# Minibinder variants against archaeal ribosomal protein L30e

The target was the archaeal 50S ribosomal protein L30e.

Target sequence: MIEKELVRAVKTGKVIFGWKRTIKMAEEAKAFVISKDCPNKEDIMEVAKDKPVYIYKGNNLELGSLCGKPFGVSALAVIDGGKSNIVGAIKG

Starting binder sequence: VADLSNRELKRRSKSLVDQLQAILRSGSKSADAQALHARLEAQYEIAQAEIEARADDPEFWVGDQ

The predicted pose of the binder on its target:
């Protein structure tokens, strides 16, 4: 559900990977996804303010693999969902 | 890992990710498997820190395959 929309956003939209870049680009972001083991959860929540944040059930290895990256991802920002409904799906 | 090219770092990271995921899928609780997991996780954390340091460089994302 959310995972499918995230993959579509990565393929068709604009997604920023990495917790530092996520914080840097937070004003431009529409939604956020963080891994269960994200060490910077509070920092991400602070910059997200009232924008949607999804806590992915897997660790950073699993989130990175979901996004097709050869490295772990603990946080990401959705700048443009593309053809996905990731922002709506996270809102619920 | 600081001396690796962006391509070499990504390849190293992918290898570490695959090995860690294989251990997790195996479900092995043996002392040898746990020791291997700990060694790989330490190597992974070092590689991950380098990736995060390079992530602000646009050249890091070029040629991502």
């Amino acid at each position: 559900m959310i995972e499918k929309e995230l993959v579509r956003a990565v393929k068709t939209g604009k997604v920023i990977f990495g917790w530092k870049r996520t914080i840097k680009m937070a004003e431009e972001a529409k939604a956020f996804v963080i891994s269960k083991d994200c060490p910077n959860k509070e920092d991400i929540m602070e910059v997200a303010k009232d924008k949607p944040v999804y806590i992915y059930k897997g660790n950073n290895l699993e989130l990175g693999s979901l996004c097709g990256k050869p490295f772990g991802v603990s946080a990401l920002a959705v700048i443009d969902g593309g053809k996905s409904n990731i922002v709506g799906a996270i809102k619920g | 890992v600081a001396d690796l090219s962006n391509r070499e770092l990504k390849r190293r990271s992918k290898s570490l990710v695959d090995q860690l995921q294989a251990i997790l899928r195996s479900g092995s609780k043996s002392a040898d498997a746990q020791a291997l997991h700990a060694r790989l996780e330490a190597q992974y954390e070092i590689a991950q820190a380098e990736i995060e340091a390079r992530a602000d460089d646009p050249e890091f994302w070029v040629g991502d395959q």

All structures and binding outcomes here were computed, not measured in experiments.

## Trial 1: K14L/Y44I

Binder K14, in helix 1, lay against target P70 and shared a backbone hydrogen bond with it. Y44, in helix 2, touched target L61 and hydrogen-bonded to N60 and the G72 backbone. K14L/Y44I was predicted to weaken binding and was dropped. The variant could not be placed reliably. Losing the aromatic ring may have mattered, but the two mutations were not separated.

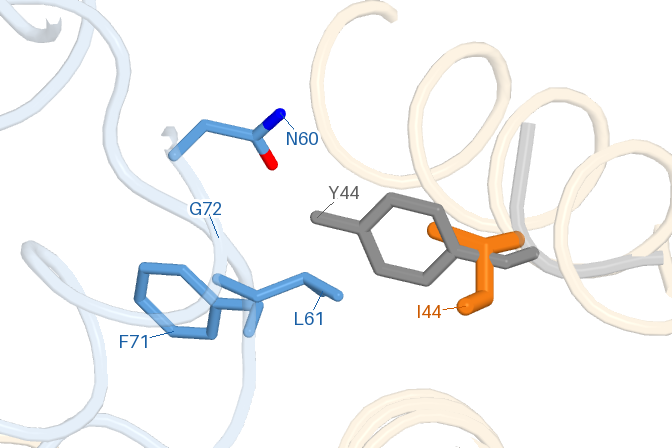
Y44I overlaid on the earlier pose, with the old side chain gray, the new one orange, and target N60, L61, F71 and G72 blue. In every panel, a dashed line is a polar contact in that particular model; a bond that most other predictions lack is treated as absent in the text.

## Trial 2: D64L

Binder loop residue D64 formed a salt bridge with target K69. D64L was predicted to be tolerated, with essentially no change, so the starting design stayed. L64 made a backbone hydrogen bond to K69 and rested on target P70 and F71, perhaps offsetting the lost charge pair with nonpolar contact.

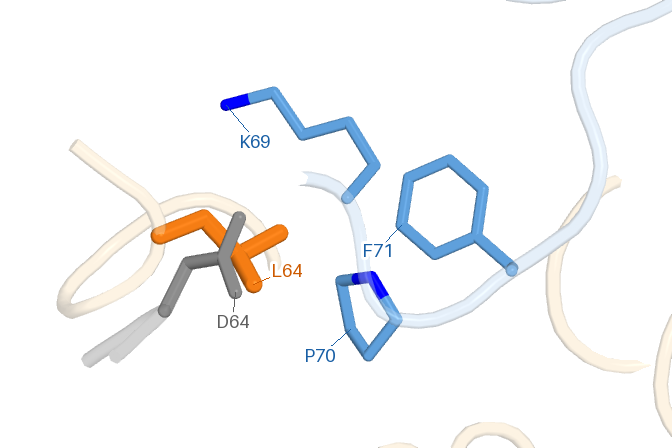
D64L beside target K69, P70 and F71.

## Trial 3: V17L/A55D

V17, in binder helix 1, sat against target L61 and F71, while A55, in helix 2, only grazed target R21. V17L/A55D was inferior by the score and was not kept. No dependable pose emerged. Leucine may have crowded its site, or aspartate may have been poorly accommodated.

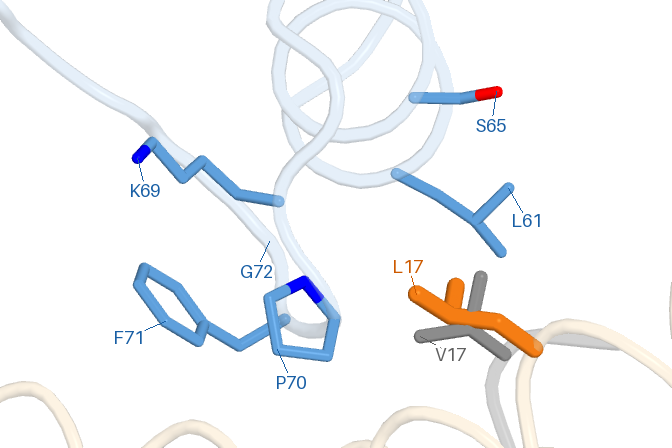
V17L among target L61, S65, P70 and F71.

## Trial 4: Y44E/E52F

Both mutations fell in binder helix 2, where Y44 engaged target N60, L61 and G72, and E52 brushed target W19 and K20. The pair was predicted to be damaging and was discarded. Its binding geometry was uncertain, although a carboxylate would plausibly be a poor replacement for a ring beside nonpolar L61.

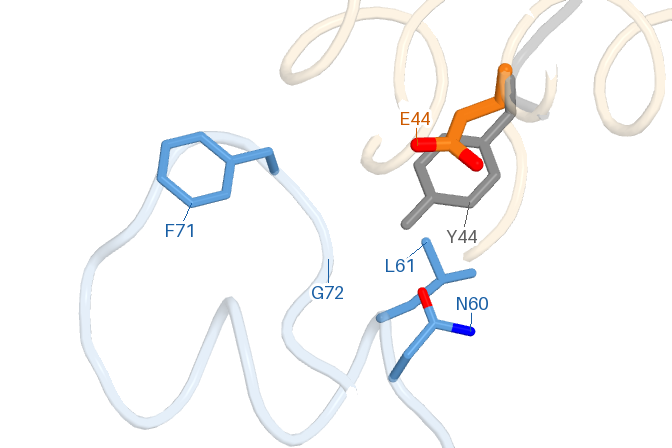
Y44E superimposed on the earlier pose, with target N60, L61, F71 and G72.

## Trial 5: Q48H/W61D

Q48, in binder helix 2, hydrogen-bonded to the target G72 backbone, and binder loop residue W61 lay across target F17, R21 and F71. Predicted binding weakened with Q48H/W61D, leaving the starting design in place. There was no trustworthy pose to inspect. Aspartate probably could not replace the broad face of tryptophan, though histidine may also have disrupted the hydrogen bond.

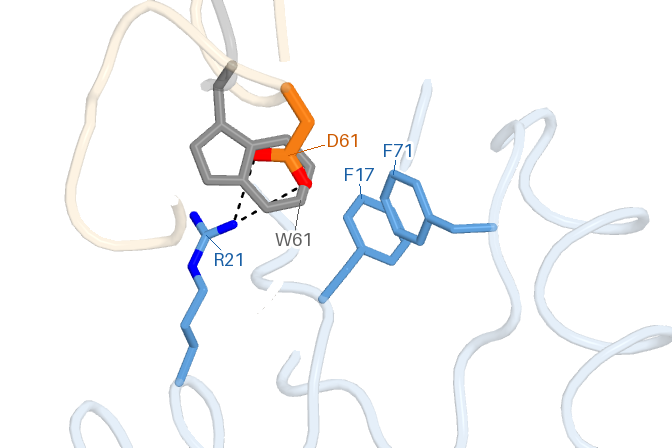
W61D near target F17, R21 and F71.

## Trial 6: S13V/E52L

Binder S13, in helix 1, hydrogen-bonded to the backbone of target P70, while E52 in helix 2 scarcely reached target W19 and K20. By the score, S13V/E52L was inferior, and it was set aside. The modelled placement was unreliable. Valine has no hydroxyl to make the serine's bond, which was one possible cost.

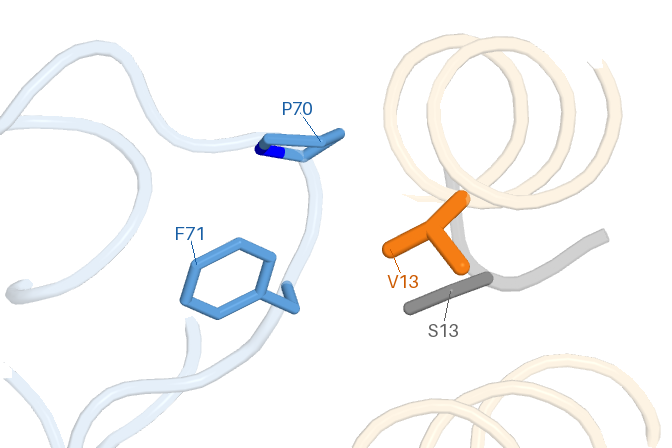
S13V next to target P70 and F71.

## Trial 7: D56V/D64Y

Two binder loop aspartates were replaced: D56, in marginal contact with target R21, and D64, paired with target K69. D56V/D64Y was predicted to weaken binding and was not retained. The new contacts could not be established, but removing two negative charges near basic target residues may have reduced attraction.

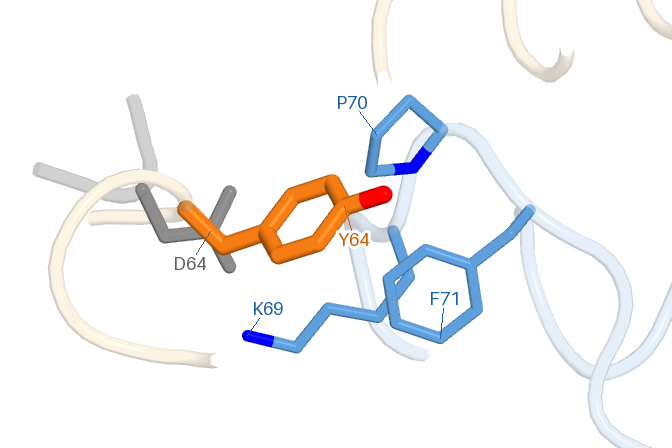
D64Y with target K69, P70 and F71.

## Trial 8: A55M

The small A55 side chain in binder helix 2 made only glancing contact with target R21. A55M was predicted to strengthen binding greatly, giving a new best design so far. M55 reached target F71, and binder S13 also gained contact with that ring. The long, flexible, nonpolar side chain probably filled space that alanine had left empty. As the sole mutation, it could be credited with the gain.

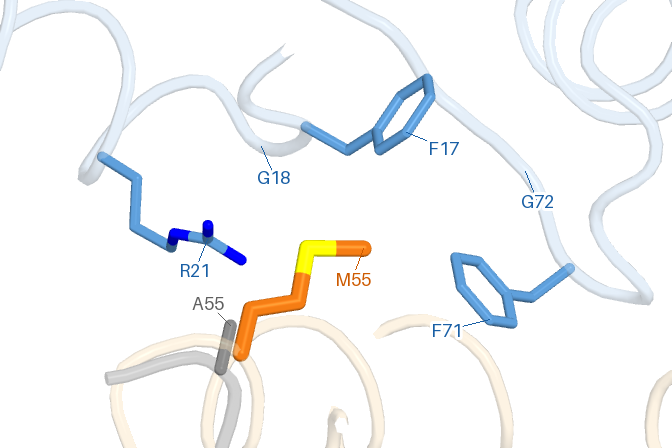
A55M among target F17, G18, R21, F71 and G72.

## Trial 9: K10F/E52F

In the A55M design, K10 of helix 1 rested on target P70, and E52 of helix 2 skimmed target W19, G72 and S74. K10F/E52F was far inferior by the score and was rejected. No reliable complex was obtained. Both variants containing E52F had now lost ground, suggesting that bulk fitted poorly there, although each carried a second mutation.

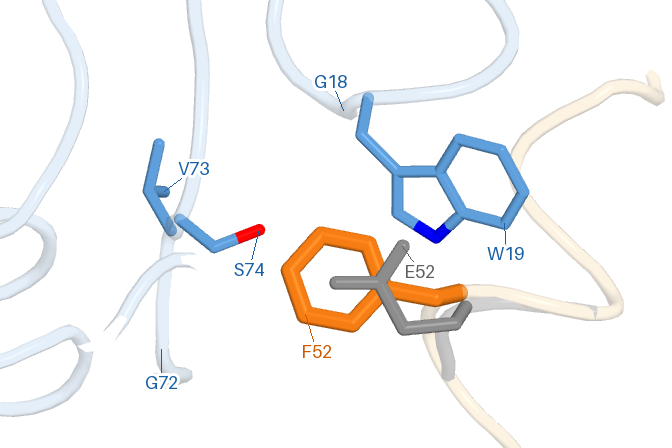
E52F laid onto the earlier pose, near target G18, W19, G72, V73 and S74.

## Trial 10: S13L/Y44L

Binder S13 hydrogen-bonded to the target P70 backbone and touched F71. On the other helix, binder Y44 bonded to target N60 and G72 and leaned on L61. Changing both to leucine was predicted to be severely damaging, so neither mutation was kept.

L13 still touched target F71 and L44 still touched target L61, but their hydrogen bonds were gone. Binder K14 also lost its bond and packing with target P70, and binder L20 lost contact with L61. These wider losses suggested that helix 1 sat less snugly.

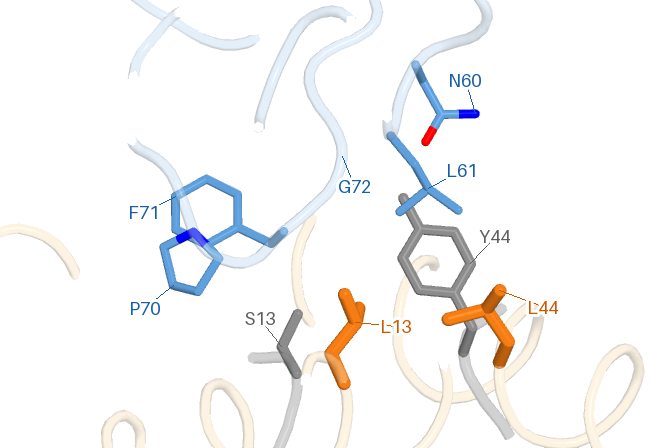
S13L/Y44L with target N60, L61, P70, F71 and G72.

## Trial 11: K10V/K14L

K10 and K14 of binder helix 1 both lay against target P70, with K14 adding a backbone hydrogen bond. K10V/K14L was predicted to weaken binding sharply, and the A55M design remained the best so far. V10 and L14 preserved those interactions, so the contacts did not explain the loss.

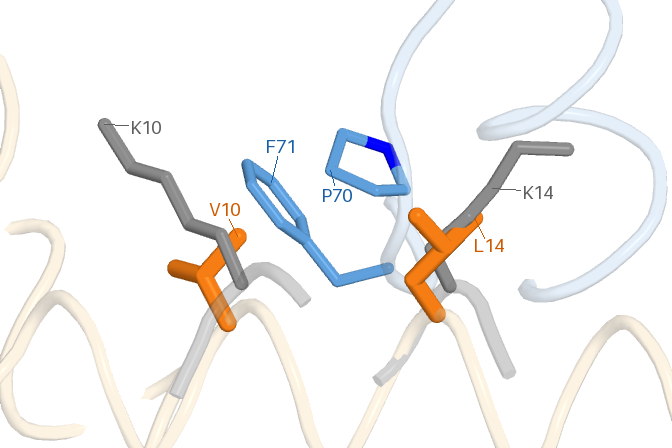
K10V/K14L beside target P70 and F71.

## Trial 12: Y44F/D64L

Binder Y44 in helix 2 still touched target L61 and hydrogen-bonded to N60 and G72, whereas loop residue D64 now hardly reached target K69. Y44F/D64L was superior by the score and was carried forward with A55M.

F44 packed against target L61 and G72, while L64 touched target P70 and made a backbone hydrogen bond to K69. Binder V17 gained contact with target F71, and binder M55 with target F17 and G18. Binder S13 lost its F71 contact, and binder Q21 its hydrogen bond to target S65.

Beside the isoleucine, glutamate and leucine variants, this suggested that the ring at position 44 mattered more than the hydroxyl. D64L alone had been neutral, but in a different background, so the credit could not be divided.

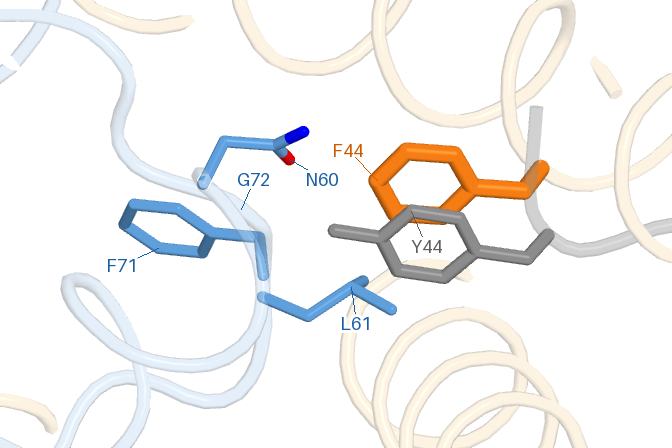
Y44F against target N60, L61, F71 and G72.

## Trial 13: D56S/Q65F

Binder loop residue D56 now formed salt bridges with target R21 and K24, and the binder's terminal Q65 grazed target K69. D56S/Q65F was predicted to be highly damaging and was dropped. F65 reached target P70, but S56 held no lasting contact. Binder K10, Q21 and F44 also lost their packing against target P70, L61 and G72, respectively. One new nonpolar contact probably could not repay these losses and the missing salt bridges.

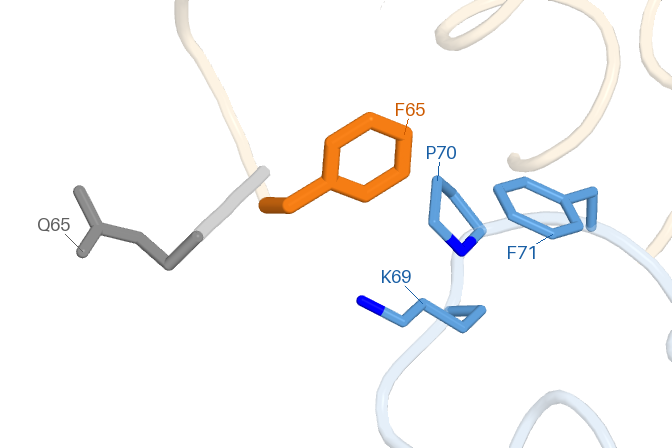
Q65F near target K69, P70 and F71, with the old binder overlaid on the new pose.

## Trial 14: I51V

I51, in binder helix 2, contacted target F71. Shortening it to valine was predicted to be tolerated, without clear gain or loss, and isoleucine was retained. V51 still reached F71, and binder S13 and L64 gained contact with it. These gains may have balanced the loss of the S13 hydrogen bond to target P70 and of binder F44's contact with target G72.

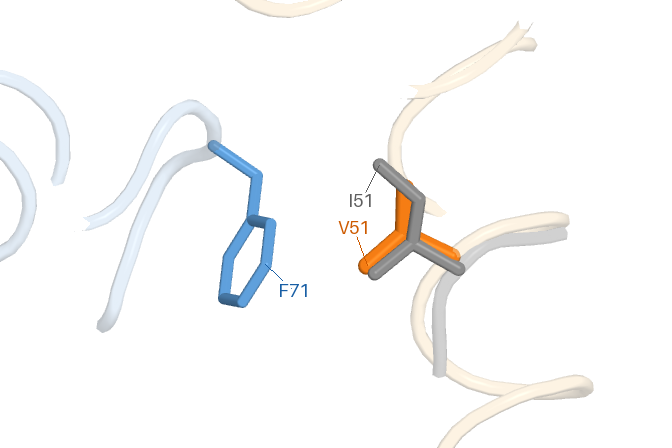
I51V beside target F71.

## Trial 15: Q21L/L24E

In binder helix 1, Q21 lay against target L61, and L24 lightly touched target N59 and L61. Q21L/L24E was predicted to be advantageous, and both mutations joined the best design so far. L21 kept the L61 contact and E24 hydrogen-bonded to N59, although binder M55 lost contact with target F17. Each new side chain plausibly matched its partner better, leucine against leucine and carboxylate against amide, but neither was tried alone.

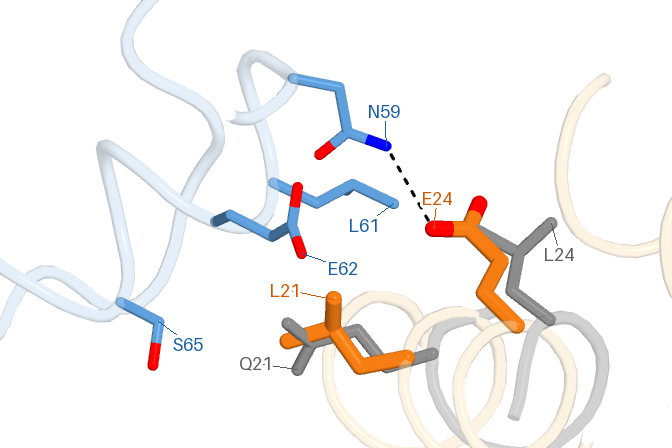
Q21L/L24E with target N59, L61, E62 and S65.

## Trial 16: E24W/E52P

Binder E24 in helix 1 hydrogen-bonded to target N59, while E52 in helix 2 only brushed target W19. The E24W/E52P variant proved far inferior by the score and was discarded. W24 scarcely met N59, and P52 had no persistent partner. Binder F44 lost contact with target G72, and binder D56 its salt bridge to target K24. Proline may have distorted helix 2, compounding the lost hydrogen bond.

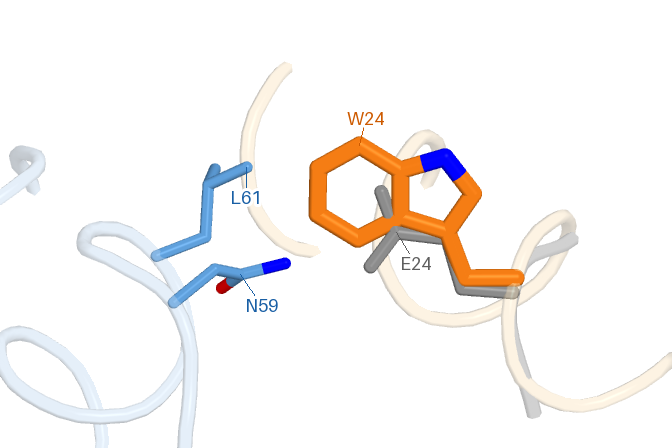
E24W near target N59 and L61.

## Trial 17: V17K/E24D

On binder helix 1, V17 nestled against target L61 and F71, and E24 bonded to target N59. V17K/E24D was predicted to weaken binding and was not adopted.

K17 touched target L61, P70 and F71 and hydrogen-bonded to S65, but D24 made only faint contact with N59. Binder S13 gained contact with F71, while binder F44 lost it with target G72. Aspartate may have been too short for the bond, and placing a charge among nonpolar residues may have cost more than lysine's added contacts returned.

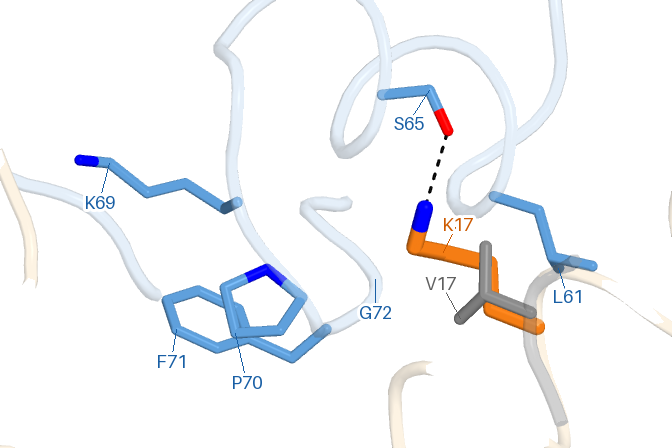
V17K among target L61, S65, P70 and F71.

## Final design: Q21L/L24E/Y44F/A55M/D64L

The best design overall came from trial 15 and included the mutations from trials 8 and 12. It was far superior to the start by the score, and its interface was predicted with confidence.

Final binder sequence: VADLSNRELKRRSKSLVDQLLAIERSGSKSADAQALHARLEAQFEIAQAEIEARMDDPEFWVGLQ

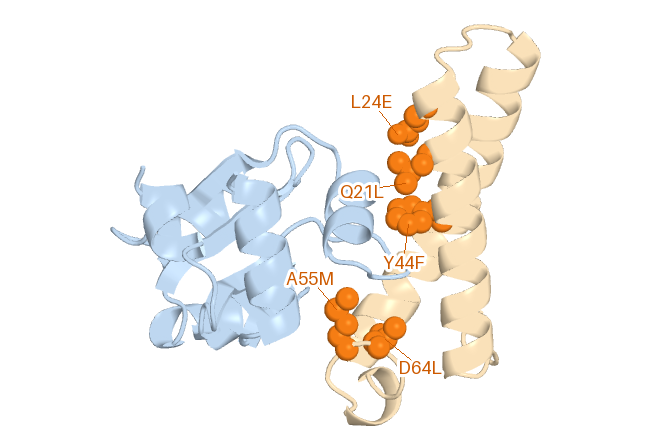
The whole final complex, with the target pale blue, the binder pale orange, and the Q21L/L24E/Y44F/A55M/D64L side chains as orange spheres.

## What the predictions favored

The predictions favored nonpolar coverage of target F71 and L61. Binder V17, I51, M55, F60 and W61 surrounded F71, while binder V17, L20, L21 and F44 covered L61. The clearest single preference was for methionine over alanine at binder position 55. Position 44 appeared to need an aromatic ring, and position 51 accepted either isoleucine or valine. Binder K10, K14 and L64 lay against target P70.

Around this core, the favored design placed polar side chains within reach of specific partners. Binder S13 and Q48 bonded to the target backbone at P70 and G72, binder E24 reached target N59, and acidic binder D56 paired with target R21 and K24.

The evidence on what to avoid came from paired mutations and was therefore tentative. In the binder, the predictions disfavored nonpolar replacements for K10, S13, K14 or E52, larger residues at 17, aspartate or tryptophan at 24, loss of the rings at 44 or 61, and removal of the negative charge at 56.